Shaping a minibinder against a Bacillus TetR-family domain

The surface this binder came to cover lies mostly along a helix near the start of the target chain, together with a loop and a second helix beside it. It mixes valines, leucines and tyrosines with a few charged side chains. The target is the C-terminal domain of a TetR/AcrR family transcriptional regulator from Bacillus, and the binder is a helical miniprotein of 68 residues. All structures and binding effects here were computed, and only experiments could confirm them.

Target sequence: MYVYVNNVQELSAYVLDYGLGQMVYPDSKDITWKEQLFDLLHTYFLLLFEKPGLAEISLSTIPQGTNFLQLTEHILAALHEGGIKSTSAAWGVDLLLLYVSSVAYEKVSWKKQGSSQISDTKKAFLQADKTQFPFIHRVKEEMFAGDTVSMERFRWGIDVILYGIQQEDN

Starting binder: MTREEIIEKTARDAFEYLSENYSEDILNEVAKGGYKKLLEDAANSPEEAELNQEIHDRFVEKLEKYKQ

In silico complex, binder last:
Amino acid sequence: MYVYVNNVQELSAYVLDYGLGQMVYPDSKDITWKEQLFDLLHTYFLLLFEKPGLAEISLSTIPQGTNFLQLTEHILAALHEGGIKSTSAAWGVDLLLLYVSSVAYEKVSWKKQGSSQISDTKKAFLQADKTQFPFIHRVKEEMFAGDTVSMERFRWGIDVILYGIQQEDN
Amino acid sequence: MTREEIIEKTARDAFEYLSENYSEDILNEVAKGGYKKLLEDAANSPEEAELNQEIHDRFVEKLEKYKQ
Repeated sequence: MYVYVNNVQELSAYVLDYGLGQMVYPDSKDITWKEQLFDLLHTYFLLLFEKPGLAEISLSTIPQGTNFLQLTEHILAALHEGGIKSTSAAWGVDLLLLYVSSVAYEKVSWKKQGSSQISDTKKAFLQADKTQFPFIHRVKEEMFAGDTVSMERFRWGIDVILYGIQQEDN
Repeated sequence: MTREEIIEKTARDAFEYLSENYSEDILNEVAKGGYKKLLEDAANSPEEAELNQEIHDRFVEKLEKYKQ
């Protein structure tokens, strides 16, 4: 029946879901629900970071395919194991997905622009006038820590989101 | 529509939509596999498969001209 795409807006959704179909879900046994969720989200991050353009399309397209449903279901299953219910789980999965997509897109963008633009931004913050910008001055070293060598900041962000989601249940 | 008109319209509409909304990286990935896979999954006969291959080739042709 379908010889060609009649609705080109749906094409981006097909491309996104096809890319999501390449995800290999981790087999996370004998660990906490938080670590299961982190492994899942980190795997999703790697997919978005490594597949050219996938991070970009994940932020600009309303997902509607079976592969997105599977990803969503895995996240919700982990949240359920953690006792997170109803609205907190529903809105929490959206927030977690957005965070992963945003971090992946940021990293892809930095890779394309090269290290010189990142270095110029870092210089501006490190050289910012202490009198004009005392709060930047206090934390300027921390602002650029953790992103070059490890996923420490990525994990920190997920932990903050989960802490907030858990408080919303109450 | 003629066969050629279908090929041209389908490839043009896909190319214009993607190029207006996404970066060249997306266009390259669509050309390598994403669009081809969608078109292959849609084919229900050898005739449709041949048509879909021509649509894909036309999309790739438009992408190559765009890069120039």

The starting design could not be placed on the target with confidence. It served as the first running best, and each trial made its mutations in the running best binder and was compared with it.

Trial 1 changed tyrosine 17 to histidine in the binder's first helix and glutamate 48 to tyrosine in its fourth, for a predicted loss. Neither design had a reliable placement, so contacts could not explain the difference.

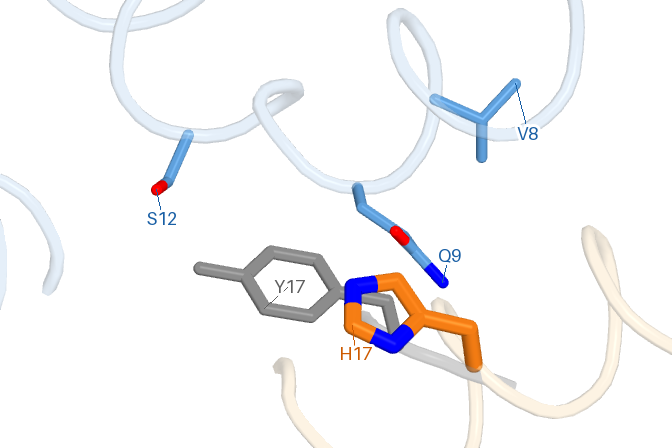
Tyrosine 17 to histidine near the target's Val8, Gln9 and Ser12, with the old side chain in gray, the new one in orange and target residues in blue. Only one of the repeated predictions is pictured each time, with dashes for its possible hydrogen bonds; the description keeps to bonds found in a majority of the models.

Trial 2 combined glutamate 29 to aspartate in the second helix, leucine 38 to methionine in the third and asparagine 44 to serine in a loop. The prediction hardly moved. Each swap kept the side chain's general character, and the binding position remained uncertain.

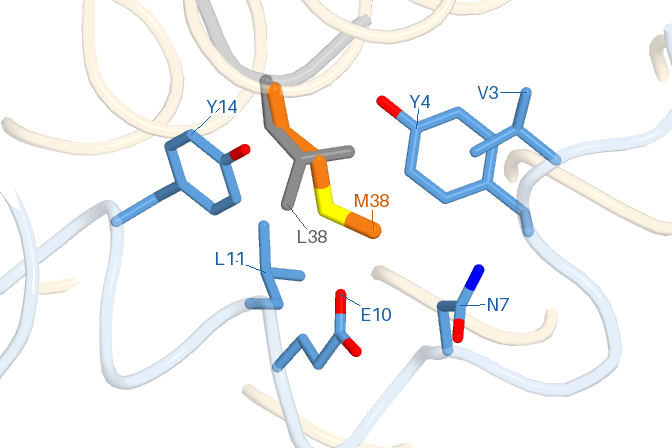
Leucine 38 to methionine near the target's Val3, Glu10, Leu11 and Tyr14, with the old binder laid onto the new pose.

Trial 3, tyrosine 17 to methionine with glutamate 29 to leucine, produced a large predicted gain. The binder now had a defined seat, with Met17 against the target's Val5 and Val8, and Leu29 against its Val15, Gly53 and Leu54. Burying a charge among nonpolar groups is costly, so leucine plausibly suited that spot better than glutamate, although this trial could not separate the two mutations. Both entered the running best.

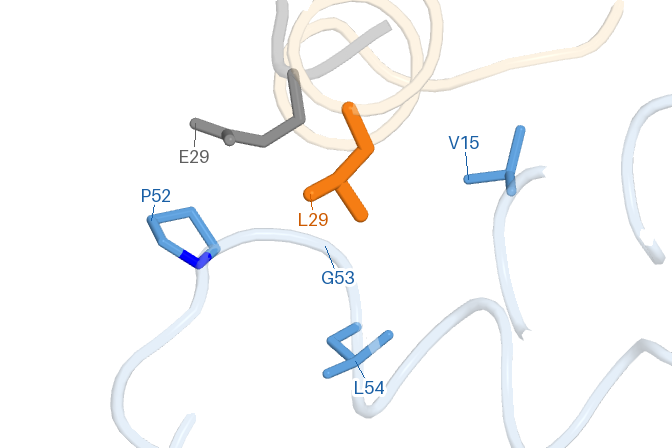
Glutamate 29 to leucine beside the target's Val15, Pro52, Gly53 and Leu54.

In trial 4, leucine 38 to phenylalanine and leucine 51 to isoleucine gave a predicted gain. Leu38 had touched the target's Val5 and Tyr14, and the broader ring also reached Val3, Tyr4, Glu10 and Leu11. In the binder's fourth helix, Ile51 gave up leucine's contact with the target's Tyr2, while elsewhere the binder's Asp41 met the target's Tyr14. Wider coverage by the ring was a likely but unproven cause, and both mutations were kept.

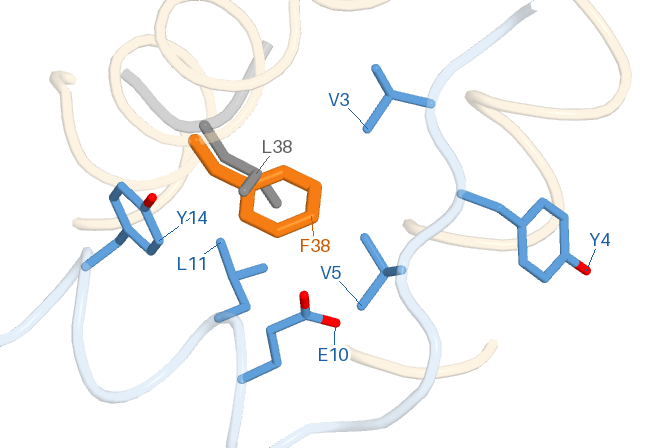
Leucine 38 to phenylalanine among the target's Val3, Tyr4, Val5, Glu10, Leu11 and Tyr14.

Trial 5 changed arginine 12 to lysine, lysine 32 to glutamate and asparagine 44 to serine, and the result was a predicted gain. Binder positions 12 and 44 had no lasting contact with the target before or after. On the second helix, Lys32 had simply rested on the target's Tyr18, whereas Glu32 also hydrogen-bonded to it and formed a salt bridge with the target's Lys51. Placing an acid opposite that lysine seemed the best explanation. All three mutations were carried forward.

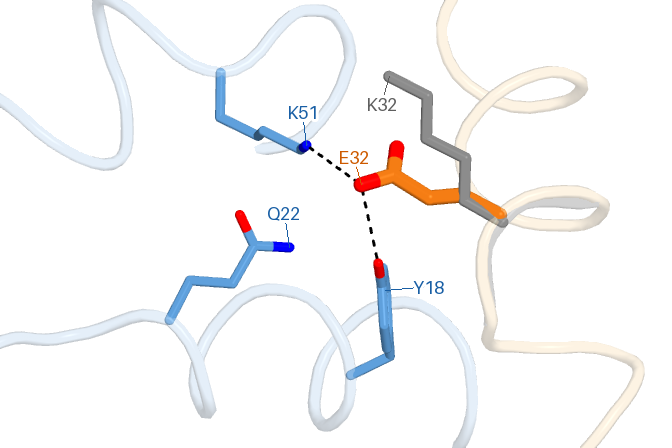
Lysine 32 to glutamate beside the target's Tyr18, Gln22 and Lys51.

Methionine 1 to isoleucine, valine 30 to leucine and glutamate 32 to glutamine made up trial 6, a predicted loss. The binder's first residue stayed clear of the target, and Leu30 added the target's Leu11 to valine's contact with Val15. Gln32 lost the hydrogen bond to the target's Tyr18 and, being neutral, could offer Lys51 only a hydrogen bond in place of the salt bridge. The missing charge may have outweighed the added packing.

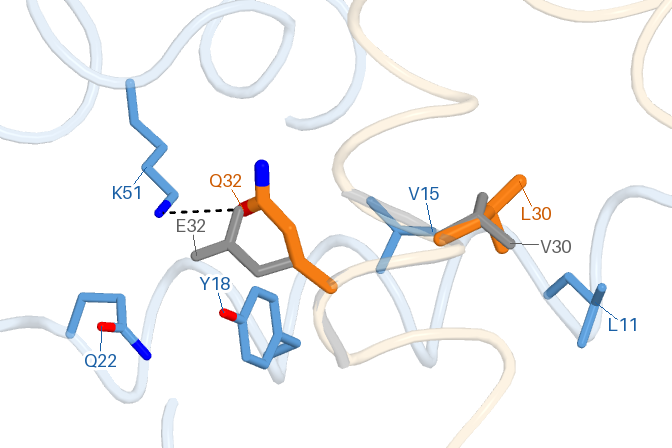
Glutamate 32 to glutamine and valine 30 to leucine, with the target's Leu11, Val15, Tyr18, Gln22 and Lys51.

Trial 7 made one mutation, leucine 29 to phenylalanine, and the predicted loss was large. The ring left the target's Gly53 and reached its Tyr18 and Gly19. The binder's Glu32 lost its hold on Tyr18, and its Tyr22 lost a hydrogen bond to the backbone of the target's Ser12. The ring appeared too bulky here, making new contacts at its neighbors' expense.

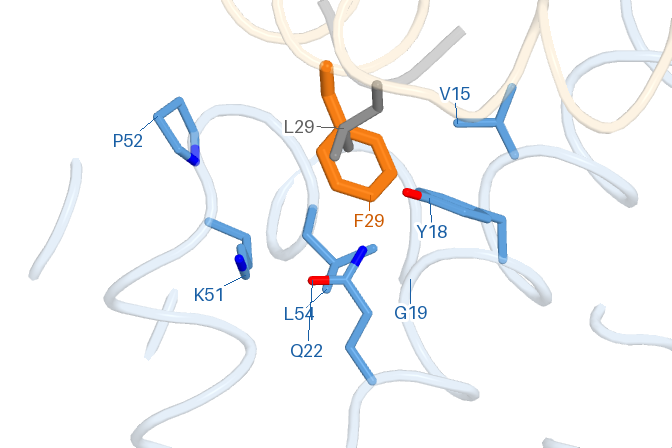
Leucine 29 to phenylalanine among the target's Val15, Tyr18, Gly19, Lys51 and Leu54.

Trial 8 brought together isoleucine 26 to leucine, leucine 29 to aspartate and phenylalanine 38 to methionine, with a large predicted loss. On the second helix, Leu26 kept the target's Gly53 and Ile57 but let go of Glu56, while Met38 lost the target's Glu10. Asp29 abandoned leucine's nonpolar partners and only grazed the target's Lys51. The binder's Tyr22 and Glu32 also lost hydrogen bonds. A short, charged side chain at 29 was the main suspect, though it had not been tested alone.

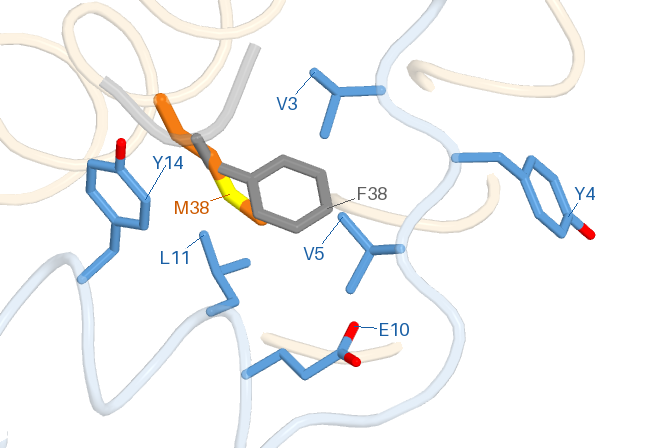
Phenylalanine 38 to methionine near the target's Val3, Glu10, Leu11 and Tyr14.

With threonine 10 to serine and tyrosine 22 to tryptophan, trial 9 left the prediction about level. Ser10, in the first helix, turned a glancing contact into packing on the target's Tyr2 and a hydrogen bond to the backbone of Val3. The loop residue Tyr22 had hydrogen-bonded to the target's Val8 backbone and to Ser12. Tryptophan traded those bonds for packing that extended to Leu11, Val15 and Ile57, perhaps an even exchange. Neither mutation was kept.

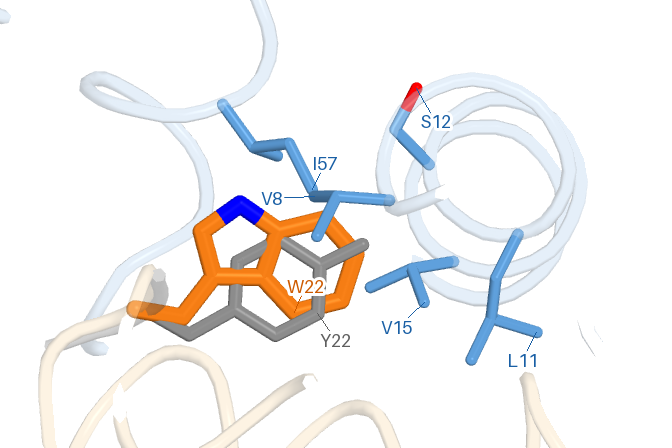
Tyrosine 22 to tryptophan among the target's Val8, Leu11, Ser12, Val15 and Ile57.

Trial 10 paired leucine 29 to aspartate with phenylalanine 38 to methionine and ended in a large predicted loss. Met38 retained the ring's partners, but Asp29 only brushed the target's Lys51, Gly53 and Leu54, and hydrogen bonds from the binder's Tyr22 and Glu32 disappeared again. The mutation at 26 in trial 8 had therefore not been needed for a loss of this size.

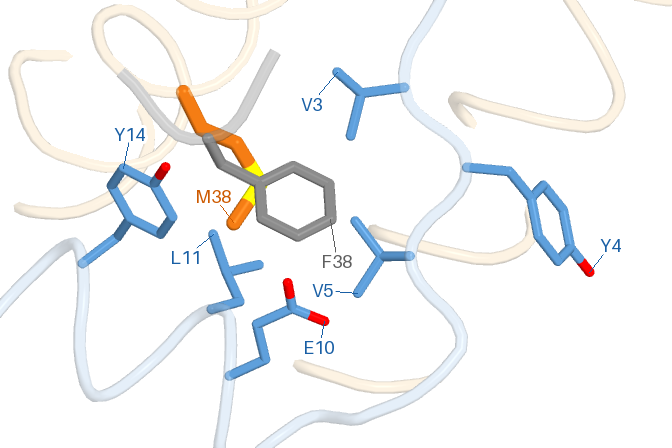
Phenylalanine 38 to methionine with the target's Val3, Tyr4, Val5, Glu10, Leu11 and Tyr14.

Trial 11 tested phenylalanine 38 to methionine by itself, and predicted binding was essentially unchanged. Methionine lost the target's Val3 but still covered Glu10, Leu11 and Tyr14, so a long, flexible nonpolar chain could apparently stand in for the ring. This pointed to Asp29 as the cause of the loss in trial 10. The running best kept Phe38.

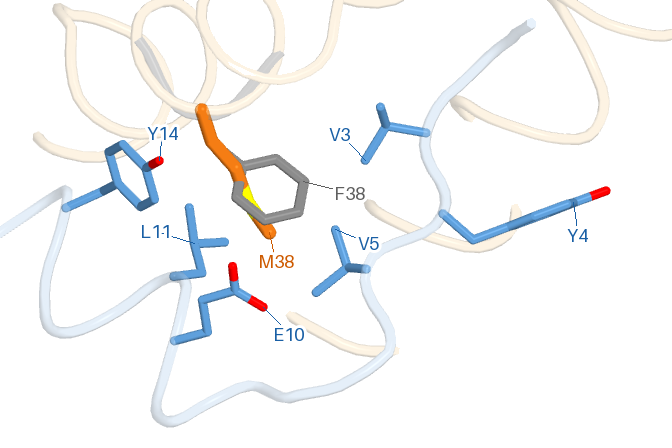
Phenylalanine 38 to methionine beside the target's Glu10, Leu11 and Tyr14.

Asparagine 21 to aspartate and leucine 29 to phenylalanine, in trial 12, came out as a predicted loss. Position 21, in the first helix, touched the target's Val8 either way. Phe29 again reached the target's Tyr18 and Gly19, and the binder's Glu32 again lost Tyr18. This time the ring kept Gly53 and the binder's Tyr22 kept its hydrogen bonds, which may be why the loss was milder than in trial 7.

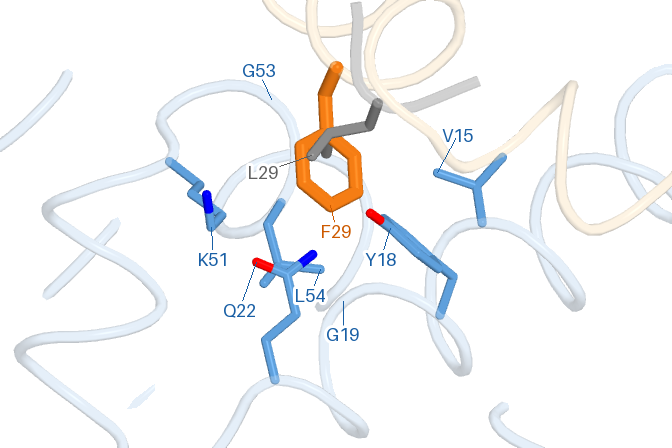
Leucine 29 to phenylalanine near the target's Val15, Tyr18, Gly19, Lys51, Gly53 and Leu54.

Trial 13 changed methionine 17 to tyrosine and tyrosine 22 to phenylalanine, making little predicted difference. Tyr17 lay on the target's Val5 and Val8 as methionine had. Phe22, lacking a hydroxyl, lost its hydrogen bonds but packed on the target's Val8 and Ser12, so those bonds looked dispensable. The tolerance of the original tyrosine at 17 also suggested that Leu29 had driven the gain in trial 3. The running best stayed as it was.

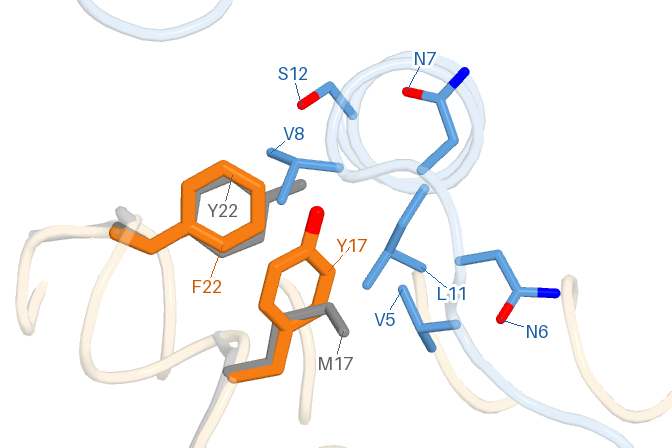
Tyrosine 22 to phenylalanine and methionine 17 to tyrosine, near the target's Val5, Val8, Leu11 and Ser12.

In trial 14, glutamate 32 to serine alone caused a large predicted loss. Serine scarcely reached the target's Tyr18, and both the hydrogen bond to it and the salt bridge to Lys51 vanished. The binder's Leu29 also slipped off the target's Gly53. Together with the glutamine variant, this suggested that position 32 needed both length and negative charge.

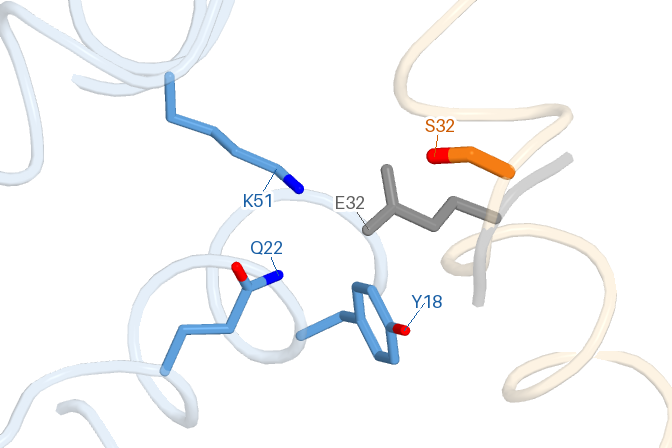
Glutamate 32 to serine opposite the target's Tyr18, Gln22 and Lys51.

Trial 15, tyrosine 22 to arginine plus phenylalanine 38 to glycine, led to a large predicted loss. The binder could no longer be placed reliably. Arginine brought a charge to a site that had accepted aromatic rings, while glycine removed the side chain covering the target's Leu11 and Tyr14 and may have loosened the third helix. Either could have been responsible.

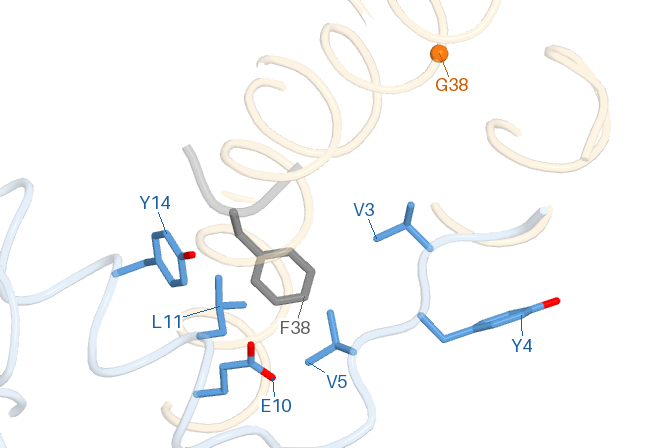
Phenylalanine 38 to glycine near the target's Val3, Glu10, Leu11 and Tyr14, with the variant laid onto the earlier design's pose.

Leucine 29 to glutamate, glutamate 32 to lysine and phenylalanine 38 to leucine went into trial 16, for a large predicted loss. Glu29 held only the target's Val15. Lys32 hardly met the target's Tyr18 and could not form a salt bridge with Lys51, which shares its charge. Leu38 lost the target's Glu10 and Leu11, and the binder's Tyr22 lost its bonds to the target backbone.

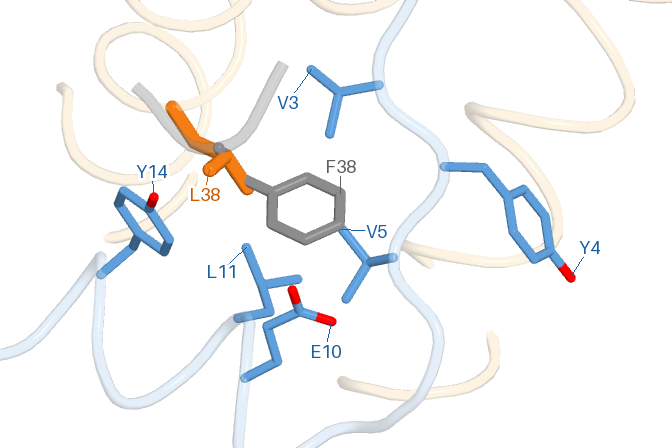
Phenylalanine 38 to leucine near the target's Val3, Glu10, Leu11 and Tyr14.

Trial 17 used just leucine 29 to glutamate and phenylalanine 38 to leucine, and showed a predicted loss. Glu29 lost the target's Val15, and Leu38 again missed Glu10 and Leu11. The binder's Glu32 came away from the target's Tyr18, and its Asp25 sat near the like-charged Glu56. The loss was smaller than in trial 16, which differed only at position 32, further evidence for glutamate over lysine there.

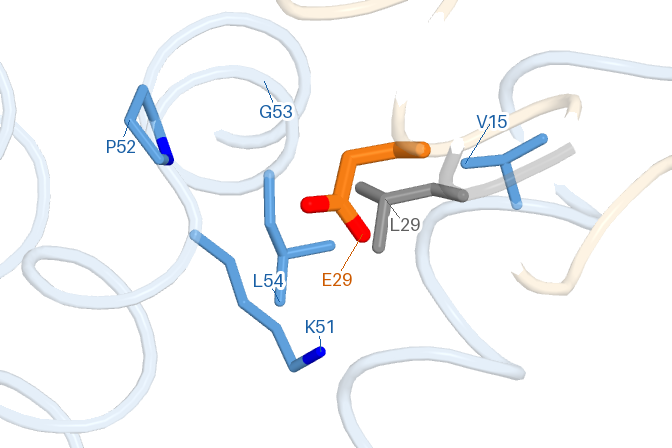
Leucine 29 to glutamate beside the target's Val15, Lys51, Pro52, Gly53 and Leu54.

Trial 18 changed leucine 18 to serine in the first helix, yielding a predicted gain. Leucine had packed on the target's Leu11, which serine only skimmed. The binder's Val30 and Tyr35 now met Leu11, while its Phe38 left that residue and its Leu39 and Glu48 lost contacts near the start of the target chain. A smaller side chain may have let the helices settle differently, but the new contacts had also appeared in variants without a gain, so they did not fully explain it. Ser18 was kept.

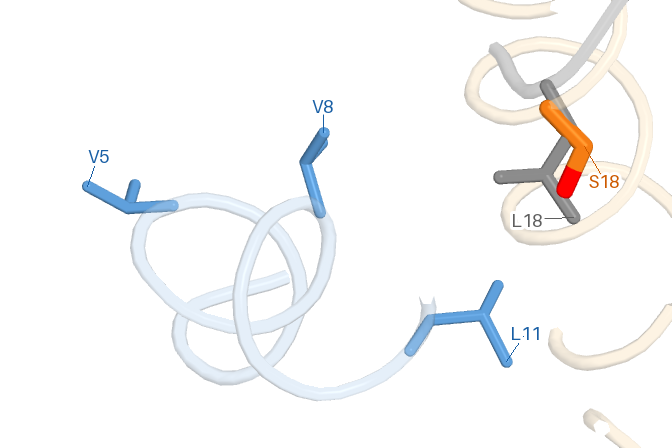
Leucine 18 to serine near the target's Val5, Val8 and Leu11.

The design from trial 18 was the best overall, with a confidently modelled interface and a large predicted gain over the start. It carried the new residues Lys12, Met17, Ser18, Leu29, Glu32, Phe38, Ser44 and Ile51.

Final binder: MTREEIIEKTAKDAFEMSSENYSEDILNLVAEGGYKKFLEDAASSPEEAEINQEIHDRFVEKLEKYKQ

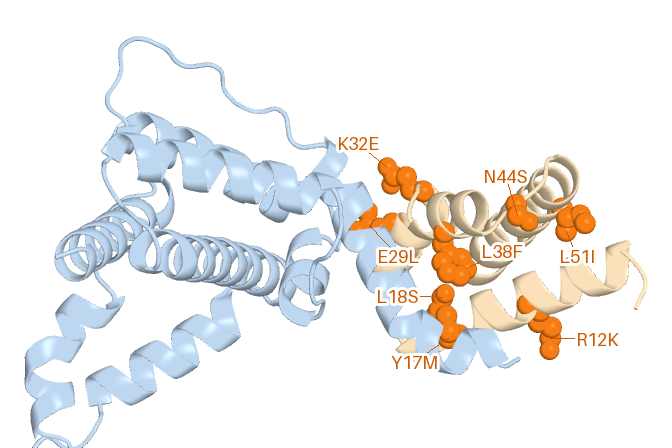
The whole final complex, with the target in pale blue, the binder in pale orange and side chains that differ from the start as orange spheres.

The predictions favored a binder anchored by its second helix. They called for a medium-sized nonpolar side chain, leucine, at position 29 against the target's Val15, Gly53 and Leu54, and a glutamate at 32 to reach the target's Tyr18 and Lys51. Position 38 did well with phenylalanine or methionine over the target's Glu10 and Tyr14. Position 22 accepted different aromatic rings near the target's Val8 and Ser12, position 17 accepted methionine or tyrosine, and position 18 preferred a small serine to leucine.

Around that core, the binder's Ile26 packed on the target's Ile57, Ser23 hydrogen-bonded to its Glu56, Asp25 paired with its Lys112 and Asp41 hydrogen-bonded to its Tyr14, though none of these was tested alone. The predictions argued against an acid or a bulky ring at 29, a short, neutral or positive side chain at 32, and stripping the rings from 22 and 38 together.